Student: The target is the YtzH-like protein from Bacillus taeanensis: MNKYNLKKGVHFMPINNQDKIKLLHDLLEDHQLDCCGTASECEQIARLALSLIENGQLNYETNEILSQIKEYSISGSSHAELDTHIKNNQQYLTGWVSSLDQLT

The starting nanobody, numbered sequentially, is: QVQLQESGGGLVQAGGSLRLSCAASGQTFGIKFMGWFRQAPGKEREFVALISLTREYTYYADSVQGRFTISRDNAETTVYLQMNSLKPEDTAVYYCAASERAYVLLRRGGDYWGQGTQVTVSS

Co-folded model of the target and the binder:
């Protein structure tokens, strides 16, 4: 288990940072568009964000965005009302998706 | 509303190659992702490869990276899986999947699936 107590489950981890950013963007965009999701999606988002931060190759501003995404997704992975959590974070999701799109 | 038609499965010797095809028909306008999953006997269905039809990039499971290539027909909603350097561990039923969303990787539901095609790799 990683230090954030993420559950073992179906997940996919791209090999390079660019592909991780593309997948992270797409999964967050799904939440933005659907206003709903699953704990498994949150776990995958958290793994992607954490992997990018731990790689240490991204600038400070990008790592701050990734930290926010990580916190959103970890909170979501154990949230009793996940769809409400996603809806409450719509303004952040819009900004995160836009920021990640600029990196790809 | 979307139908997926798979072809290309079969029996092949270890080290050999196969090419799977998946054609999508029906109301395909909103499909953004197509890809392949597989299920070996006694195991859960696992991700193999996915292509973004709108952003034109690909995702691969670690177990197939460098051996399998997903591609698309430029004019049609059809994807291919070229499987090279096949191993007995690749033996499975291969399922085509299509979705408007990337969460098809996590099998949330609301996605479209083919009936599956058997790939058997003999040693």
């Amino acid at each position: 288990m990683n230090k954030y107590n993420l559950k073992k489950g179906v997940h996919f981890m791209p090999i390079n940072n660019q592909d991780k950013i593309k997948l992270l963007h797409d999964l967050l965009e799904d939440h933005q568009l659907d206003c709903c999701g699953t704990a498994s999606e949150c776990e995958q988002i958290a793994r992607l964000a954490l992997s990018l931060i731990e790689n240490g190759q991204l600038n400070y501003e990008t790592n701050e965005i990734l930290s926010q995404i990580k916190e959103y997704s970890i909170s979501g992975s154990s949230h009793a009302e996940l769809d409400t959590h996603i809806k409450n974070n719509q303004q952040y999701l819009t900004g995160w998706v836009s920021s990640l799109d600029q990196l790809t | 509303q979307v139908q997926l038609q798979e072809s290309g499965g079969g029996l092949v010797q270890a080290g050999g190659s196969l090419r799977l095809s998946c054609a999508a028909s029906g109301q395909t306008f909103g499909i953004k992702f197509m890809g392949w999953f597989r299920q070996a006997p006694g195991k859960e269905r696992e991700f193999v490869a996915l292509i973004s039809l709108t952003r034109e990039y690909t995702y691969y499971a670690d177990s197939v990276q460098g051996r399998f290539t997903i591609s698309r027909d430029n004019a049609e909603t059809t994807v291919y899986l070229q499987m090279n350097s096949l191993k007995p561990e690749d033996t499975a039923v291969y399922y085509c999947a299509a979705s408007e969303r990337a969460y098809v990787l996590l099998r949330r539901g609301g996605d479209y699936w083919g009936q599956g095609t058997q790939v058997t790799v003999s040693s």

All structures and effects here come from computation, not experiment. Do E100→R and R107→G make a better or a worse binder?

Tutor: A better one, by prediction, so this mutant becomes the current lead. Neither CDR3 position holds a steady contact beforehand, and G107 only grazes target Y4 and L6. The pose shifts and binder A102 gains target L27, but the direct contacts say little about which mutation helps.

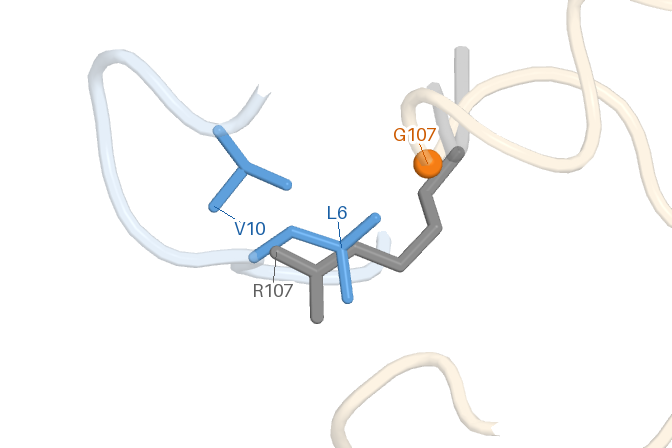
R107→G near target L6 and V10, with old side chains gray, new ones orange and target residues blue. Each close-up shows one of several predicted models, with close polar atoms joined by dashes; the description keeps to bonds found in a majority of the models.

Student: Is Y59→L with V104→I a gain or a loss?

Tutor: A predicted loss. In CDR2, L59 keeps tyrosine's contacts with target P14 and L23 and adds F12, while I104 in CDR3 brushes target L6. However, binder Y103 loses its packing against target D30 and E41 and its hydrogen bond to D34, which may outweigh the addition.

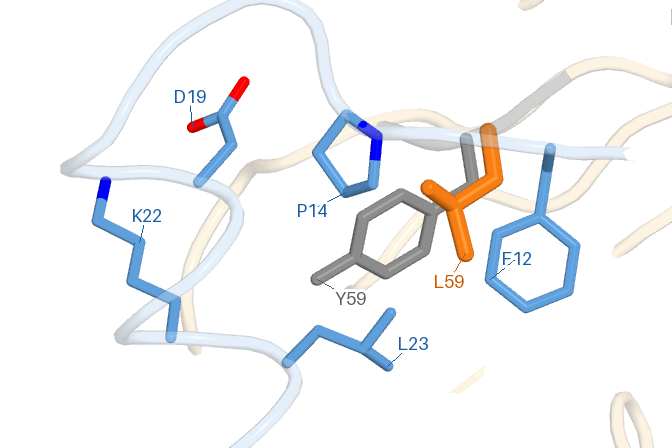
Y59→L beside target F12, P14 and L23.

Student: What does Y59→L with R101→Y do to affinity?

Tutor: It sharply lowers predicted affinity, and no reliable pose emerges. In the current lead, CDR3's R101 lies against target D30, L33 and D34, forming a salt bridge with D34. Tyrosine cannot supply that charge, a plausible cause, though Y59→L may contribute.

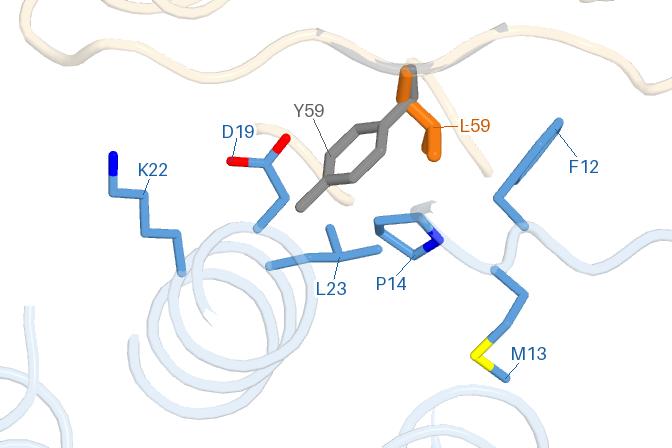
Y59→L, laid onto the earlier pose, near target F12, P14 and L23.

Student: Evaluate L105→Y with R108→D.

Tutor: Computed affinity drops steeply. In CDR3, L105 rests on target F12, whereas tyrosine only skims M13. R108 touches target T38 and pairs with E41; aspartate holds neither and could be repelled by E41. The pose shifts, and binder Y57 loses its hydrogen bond to target D26.

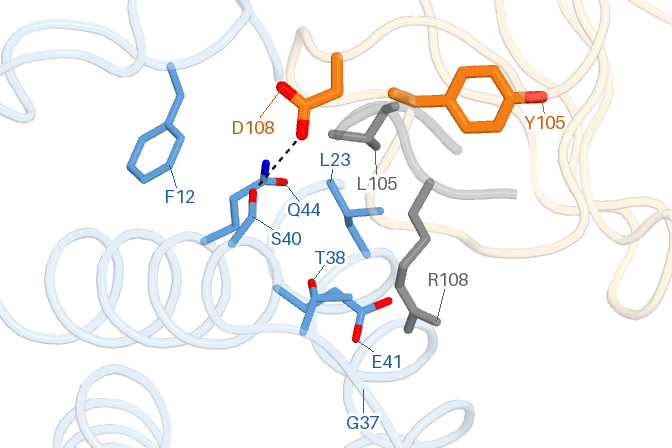
L105→Y and R108→D near target F12, T38 and E41.

Student: Suppose R55→H, Y59→F and L106→I are present. Is the binder poorer?

Tutor: Yes, far poorer in the prediction. CDR2's R55 reaches target K22, H25, D101 and T104, including a salt bridge to D101; the shorter histidine only hydrogen-bonds to D26. F59 keeps its predecessor's contacts and adds target F12, but I106 in CDR3 lets go of F12 and E41 as the pose shifts.

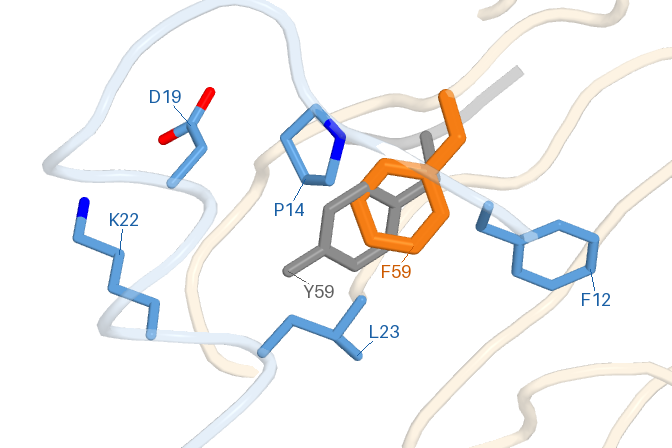
Y59→F beside target F12, P14 and L23.

Student: Do A102→R and R108→Y make it better or worse?

Tutor: Much worse, as modelled, with no dependable placement. Binder A102 sits against target D26 and L27, its backbone hydrogen-bonded to D30. Arginine may be too large there, however acidic the surroundings. Tyrosine at 108 also cannot form the salt bridge to target E41.

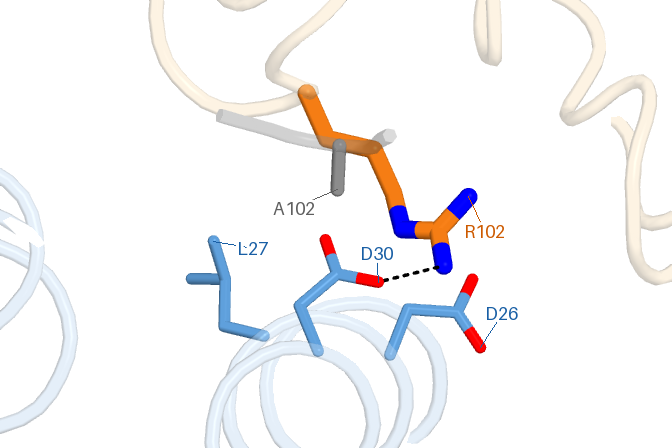
A102→R beside target D26, L27 and D30.

Student: Are R55→F, L105→F and L106→S a gain or a loss?

Tutor: A large predicted loss, in a different pose. F55 lies against target D19, K22 and L23, without arginine's polar links to D101 and T104. Both binder leucines had touched target F12; now F105 meets V10, and S106 has only glancing contacts along target L6 to G9.

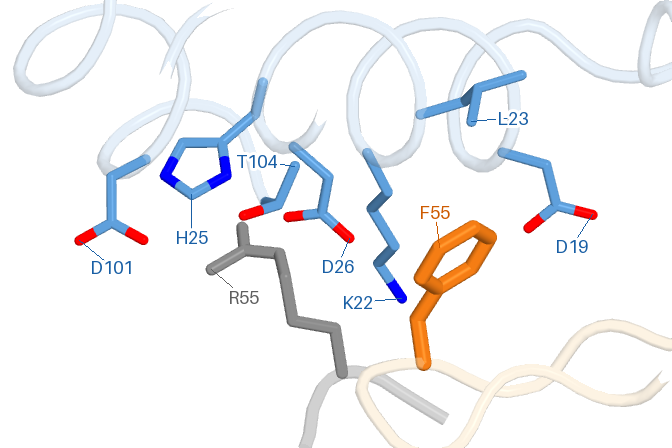
R55→F among target D19, K22, L23, D101 and T104.

Student: Tell me what R101→H with R108→Q does to affinity.

Tutor: It is expected to fall greatly, and the binder cannot be placed with confidence. The two arginines pair with target D34 and E41, respectively. Histidine and glutamine are shorter and largely or wholly neutral, so losing both charge pairs is a likely explanation.

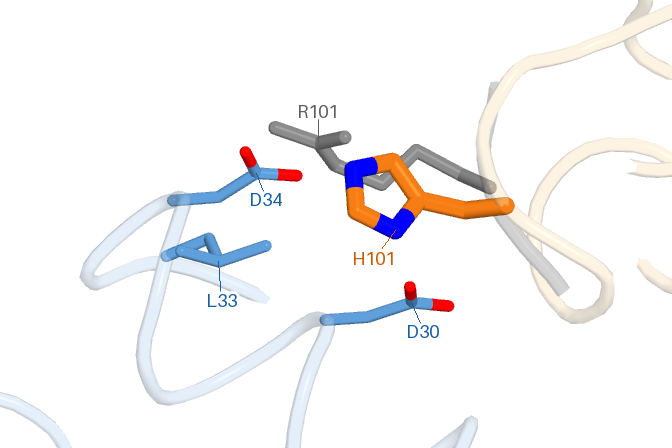
R101→H, laid onto the earlier pose, near target D30, L33 and D34.

Student: Evaluate F33→I with Y57→F.

Tutor: Predicted affinity decreases greatly. CDR1's F33 touches target D26, which isoleucine does not. In CDR2, F57 still covers target D19, K22 and L23, but lacks the hydroxyl that bonds to D26. Both mutations thus withdraw from one aspartate, and in the shifted pose binder Y103 loses target D30.

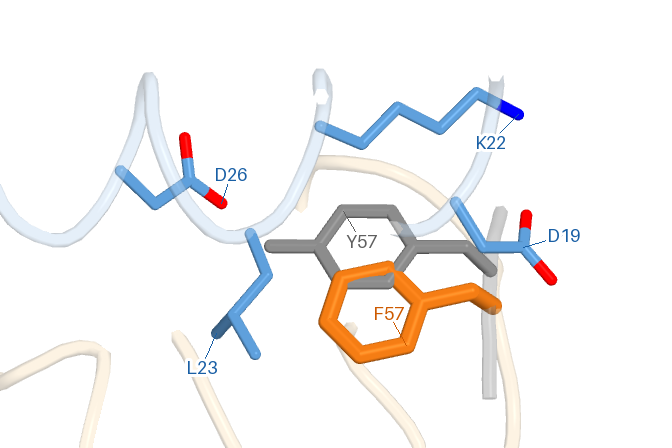
Y57→F beside target D19, K22, L23 and D26.

Student: With Y57→F, T58→S and Y59→Q, would the binder be poorer?

Tutor: Yes, much poorer by computation, with no trustworthy pose. The hydroxyl that reaches target D26 is again missing, and polar glutamine probably suits target P14 and L23 less than tyrosine's ring does. Binder T58 only brushes target D19, so it has little direct contact to lose.

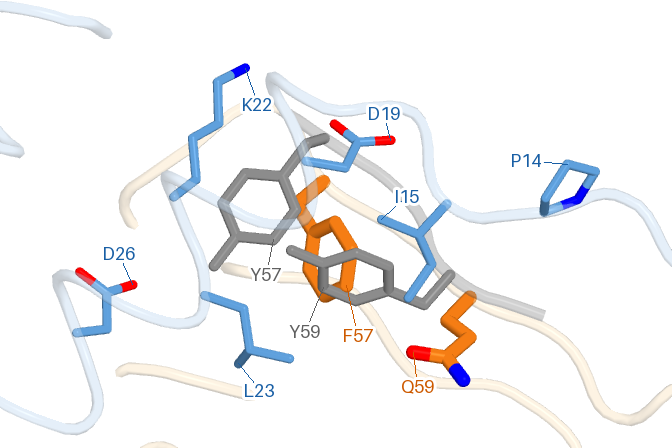
Y57→F and Y59→Q near target P14, L23 and D26.

Student: Is the mutant with Y57→E and Y103→N better or worse?

Tutor: It is predicted to be far worse, and its position is unresolved. Glutamate would bring negative charge toward target D19 and D26. CDR3's Y103 spans target D30 and E41 and hydrogen-bonds to D34, a reach asparagine probably cannot match.

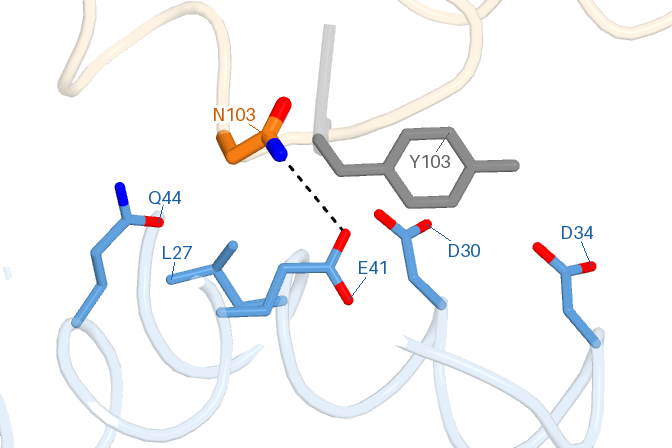
Y103→N near target D30, D34 and E41.

Student: Are Y59→L, V104→I and L105→G a gain or a loss?

Tutor: A predicted gain, and all three pass into the current lead. L59 trades target L23 for F12 and keeps P14, I104 grazes F12, and G105 leaves F12, merely brushing L6. The pose shifts: binder L50 meets target F12, binder F33 moves from D26 to L23, and binder K32 pairs with D30, though binder R55 loses its bridge to D101.

The first two mutations fared worse by themselves, so L105→G makes the difference in this combination. Glycine may give CDR3 the room or flexibility to settle differently.

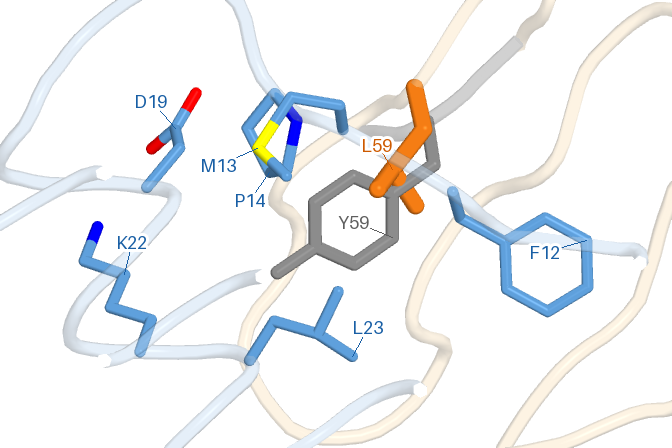
Y59→L beside target F12, M13, P14 and L23.

Student: What do L106→P and G107→V do to affinity?

Tutor: They leave it about unchanged in the prediction, so the current lead stays. Binder L106 now lies against target N2 and L6, and proline exchanges these for K8 and G9. Neither residue at 107 holds a steady contact. This stretch of CDR3 seems tolerant.

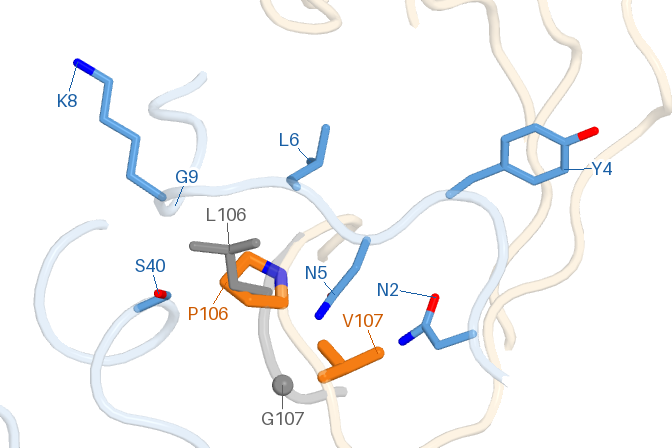
L106→P and G107→V near target N2, L6, K8 and G9.

Student: Evaluate L50→I with R55→Q.

Tutor: Modelled affinity falls a long way. In CDR2, I50 touches target F12 just as leucine does. Q55 stays beside target K22, bonding to its backbone, but replaces arginine's salt bridge to D26 with a neutral hydrogen bond and loses T104. The missing charge is the likelier cause, though it is not isolated.

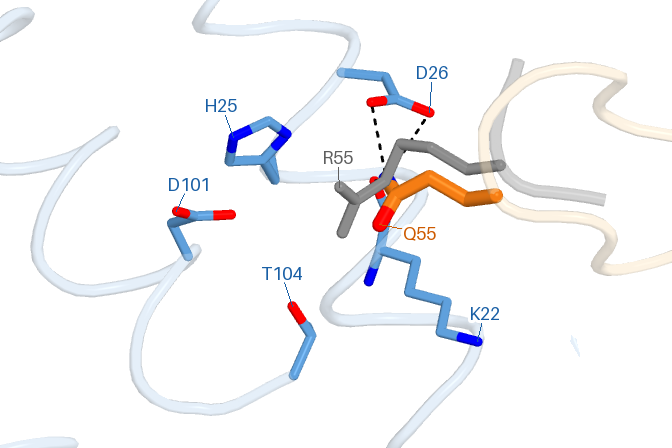
R55→Q among target K22, D26, D101 and T104.

Student: Suppose Y57→D and G105→W are present. Is the binder poorer?

Tutor: Yes, the prediction is far poorer. Y57 covers target D19, K22 and L23 and bonds to D26; aspartate just skims K22. Despite its bulk, W105 makes only faint contact with target F12. The pose shifts, and binder F33 and L50 lose target L23 and F12, respectively.

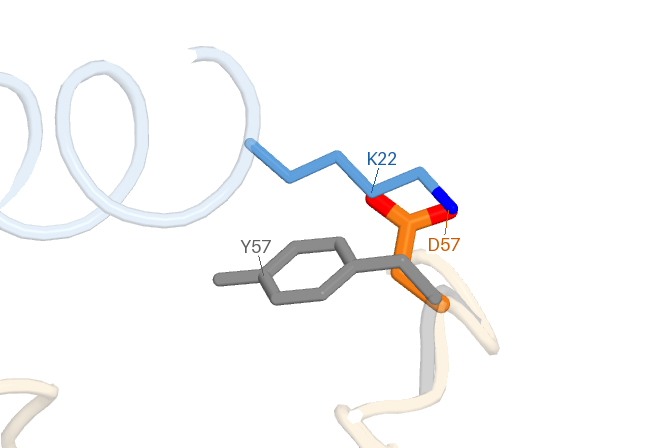
Y57→D near target K22, with the old binder laid onto the new pose.

Student: Do L50→Q, T58→H and R101→N make a better or a worse binder?

Tutor: A far worse one, computationally, with no credible pose. Binder R101 now bridges target D34 and E41 and bonds to the backbone of C36; asparagine lacks the charge and length for that. Q50 would also put a polar group against target F12, while T58 has only its slight touch on D19 to lose.

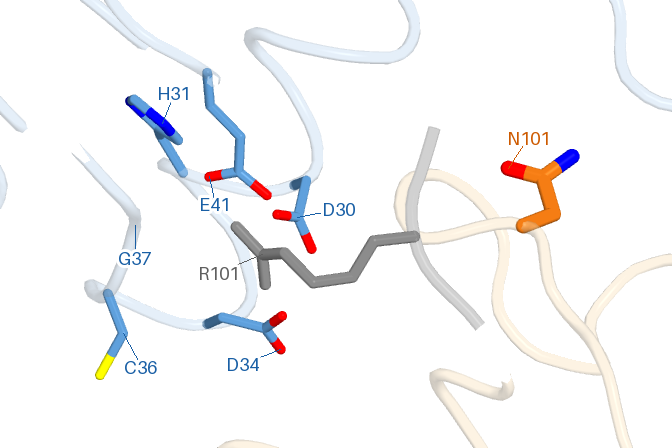
R101→N near target D30, D34, C36 and E41.

Student: Is L106→D with R108→S a gain or a loss?

Tutor: A predicted gain, and this mutant becomes the current lead. D106 leaves target N2 and L6 to hydrogen-bond with T38 and lie against S40, despite the like charge of E41 nearby. Binder R108 has had no steady contact since the pose shifted, which may explain why it can now go; serine grazes target T38. Binder F33 also gains target F12, and binder R55 regains D101. Neither mutation can take sole credit.

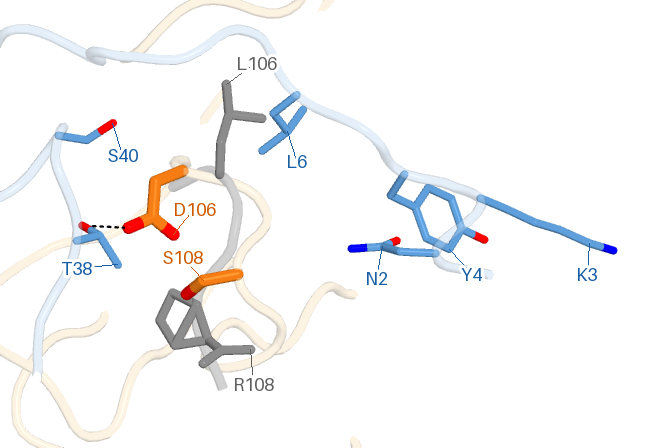
L106→D and R108→S near target N2, L6, T38 and S40.

Student: What do F33→L, Y103→H and I104→Y do to affinity?

Tutor: They lower predicted affinity greatly. L33 loses target F12 and L23. H103 keeps target S40, E41 and Q44 but gives up tyrosine's contacts with V10, F12 and L27. Y104 gains packing and a hydrogen bond to the backbone of target F12, apparently too little to compensate, and binder D106 loses target T38.

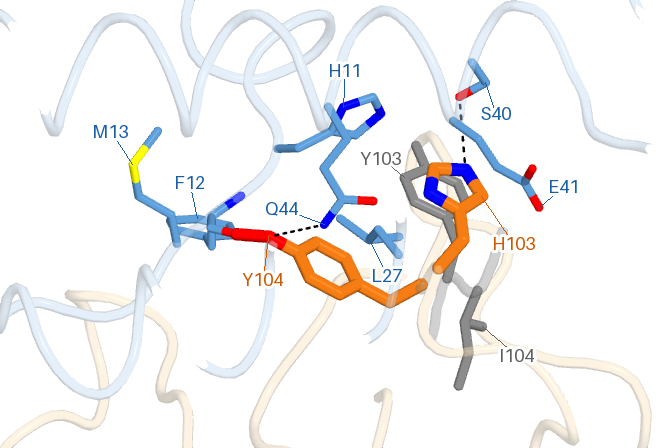
Y103→H and I104→Y near target F12, L27, S40, E41 and Q44.

Student: Which design comes out best overall?

Tutor: The one carrying Y59→L, E100→R, V104→I, L105→G, L106→D, R107→G and R108→S. It is predicted to bind far better than the start, with a confidently modelled interface: QVQLQESGGGLVQAGGSLRLSCAASGQTFGIKFMGWFRQAPGKEREFVALISLTREYTLYADSVQGRFTISRDNAETTVYLQMNSLKPEDTAVYYCAASRRAYIGDGSGGDYWGQGTQVTVSS

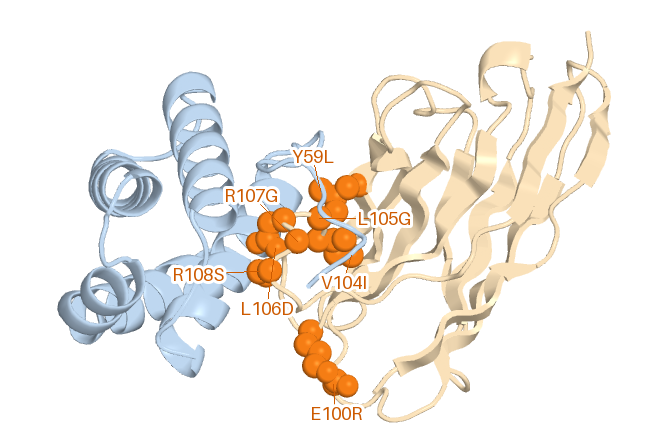
The final complex, target pale blue and binder pale orange, with side chains that differ from the start as orange spheres.

Student: What does this target want from a binder?

Tutor: The predictions favor positive charge along its acidic helical surface: binder R55 against target D26 and D101, R101 against D34 and E41, and K32 against D30. They also favor nonpolar cover for target V10, F12, P14 and L23, shared among binder F33, F37, F47, L50 and L59.

Tyrosine suits binder positions 57 and 103, combining broad packing with hydrogen bonds to target D26 and the V10 backbone, respectively. Small residues appear to suit 102, beside target D26 and L27, and 105. Positions 106 to 108 are more adaptable in the later pose, where D106 bonds to target T38.

The predictions argue against neutralizing R55 or R101, replacing F33, Y57 or Y103, and adding bulk at 102 or 105. Since mutations always come in groups here, each individual preference remains an inference.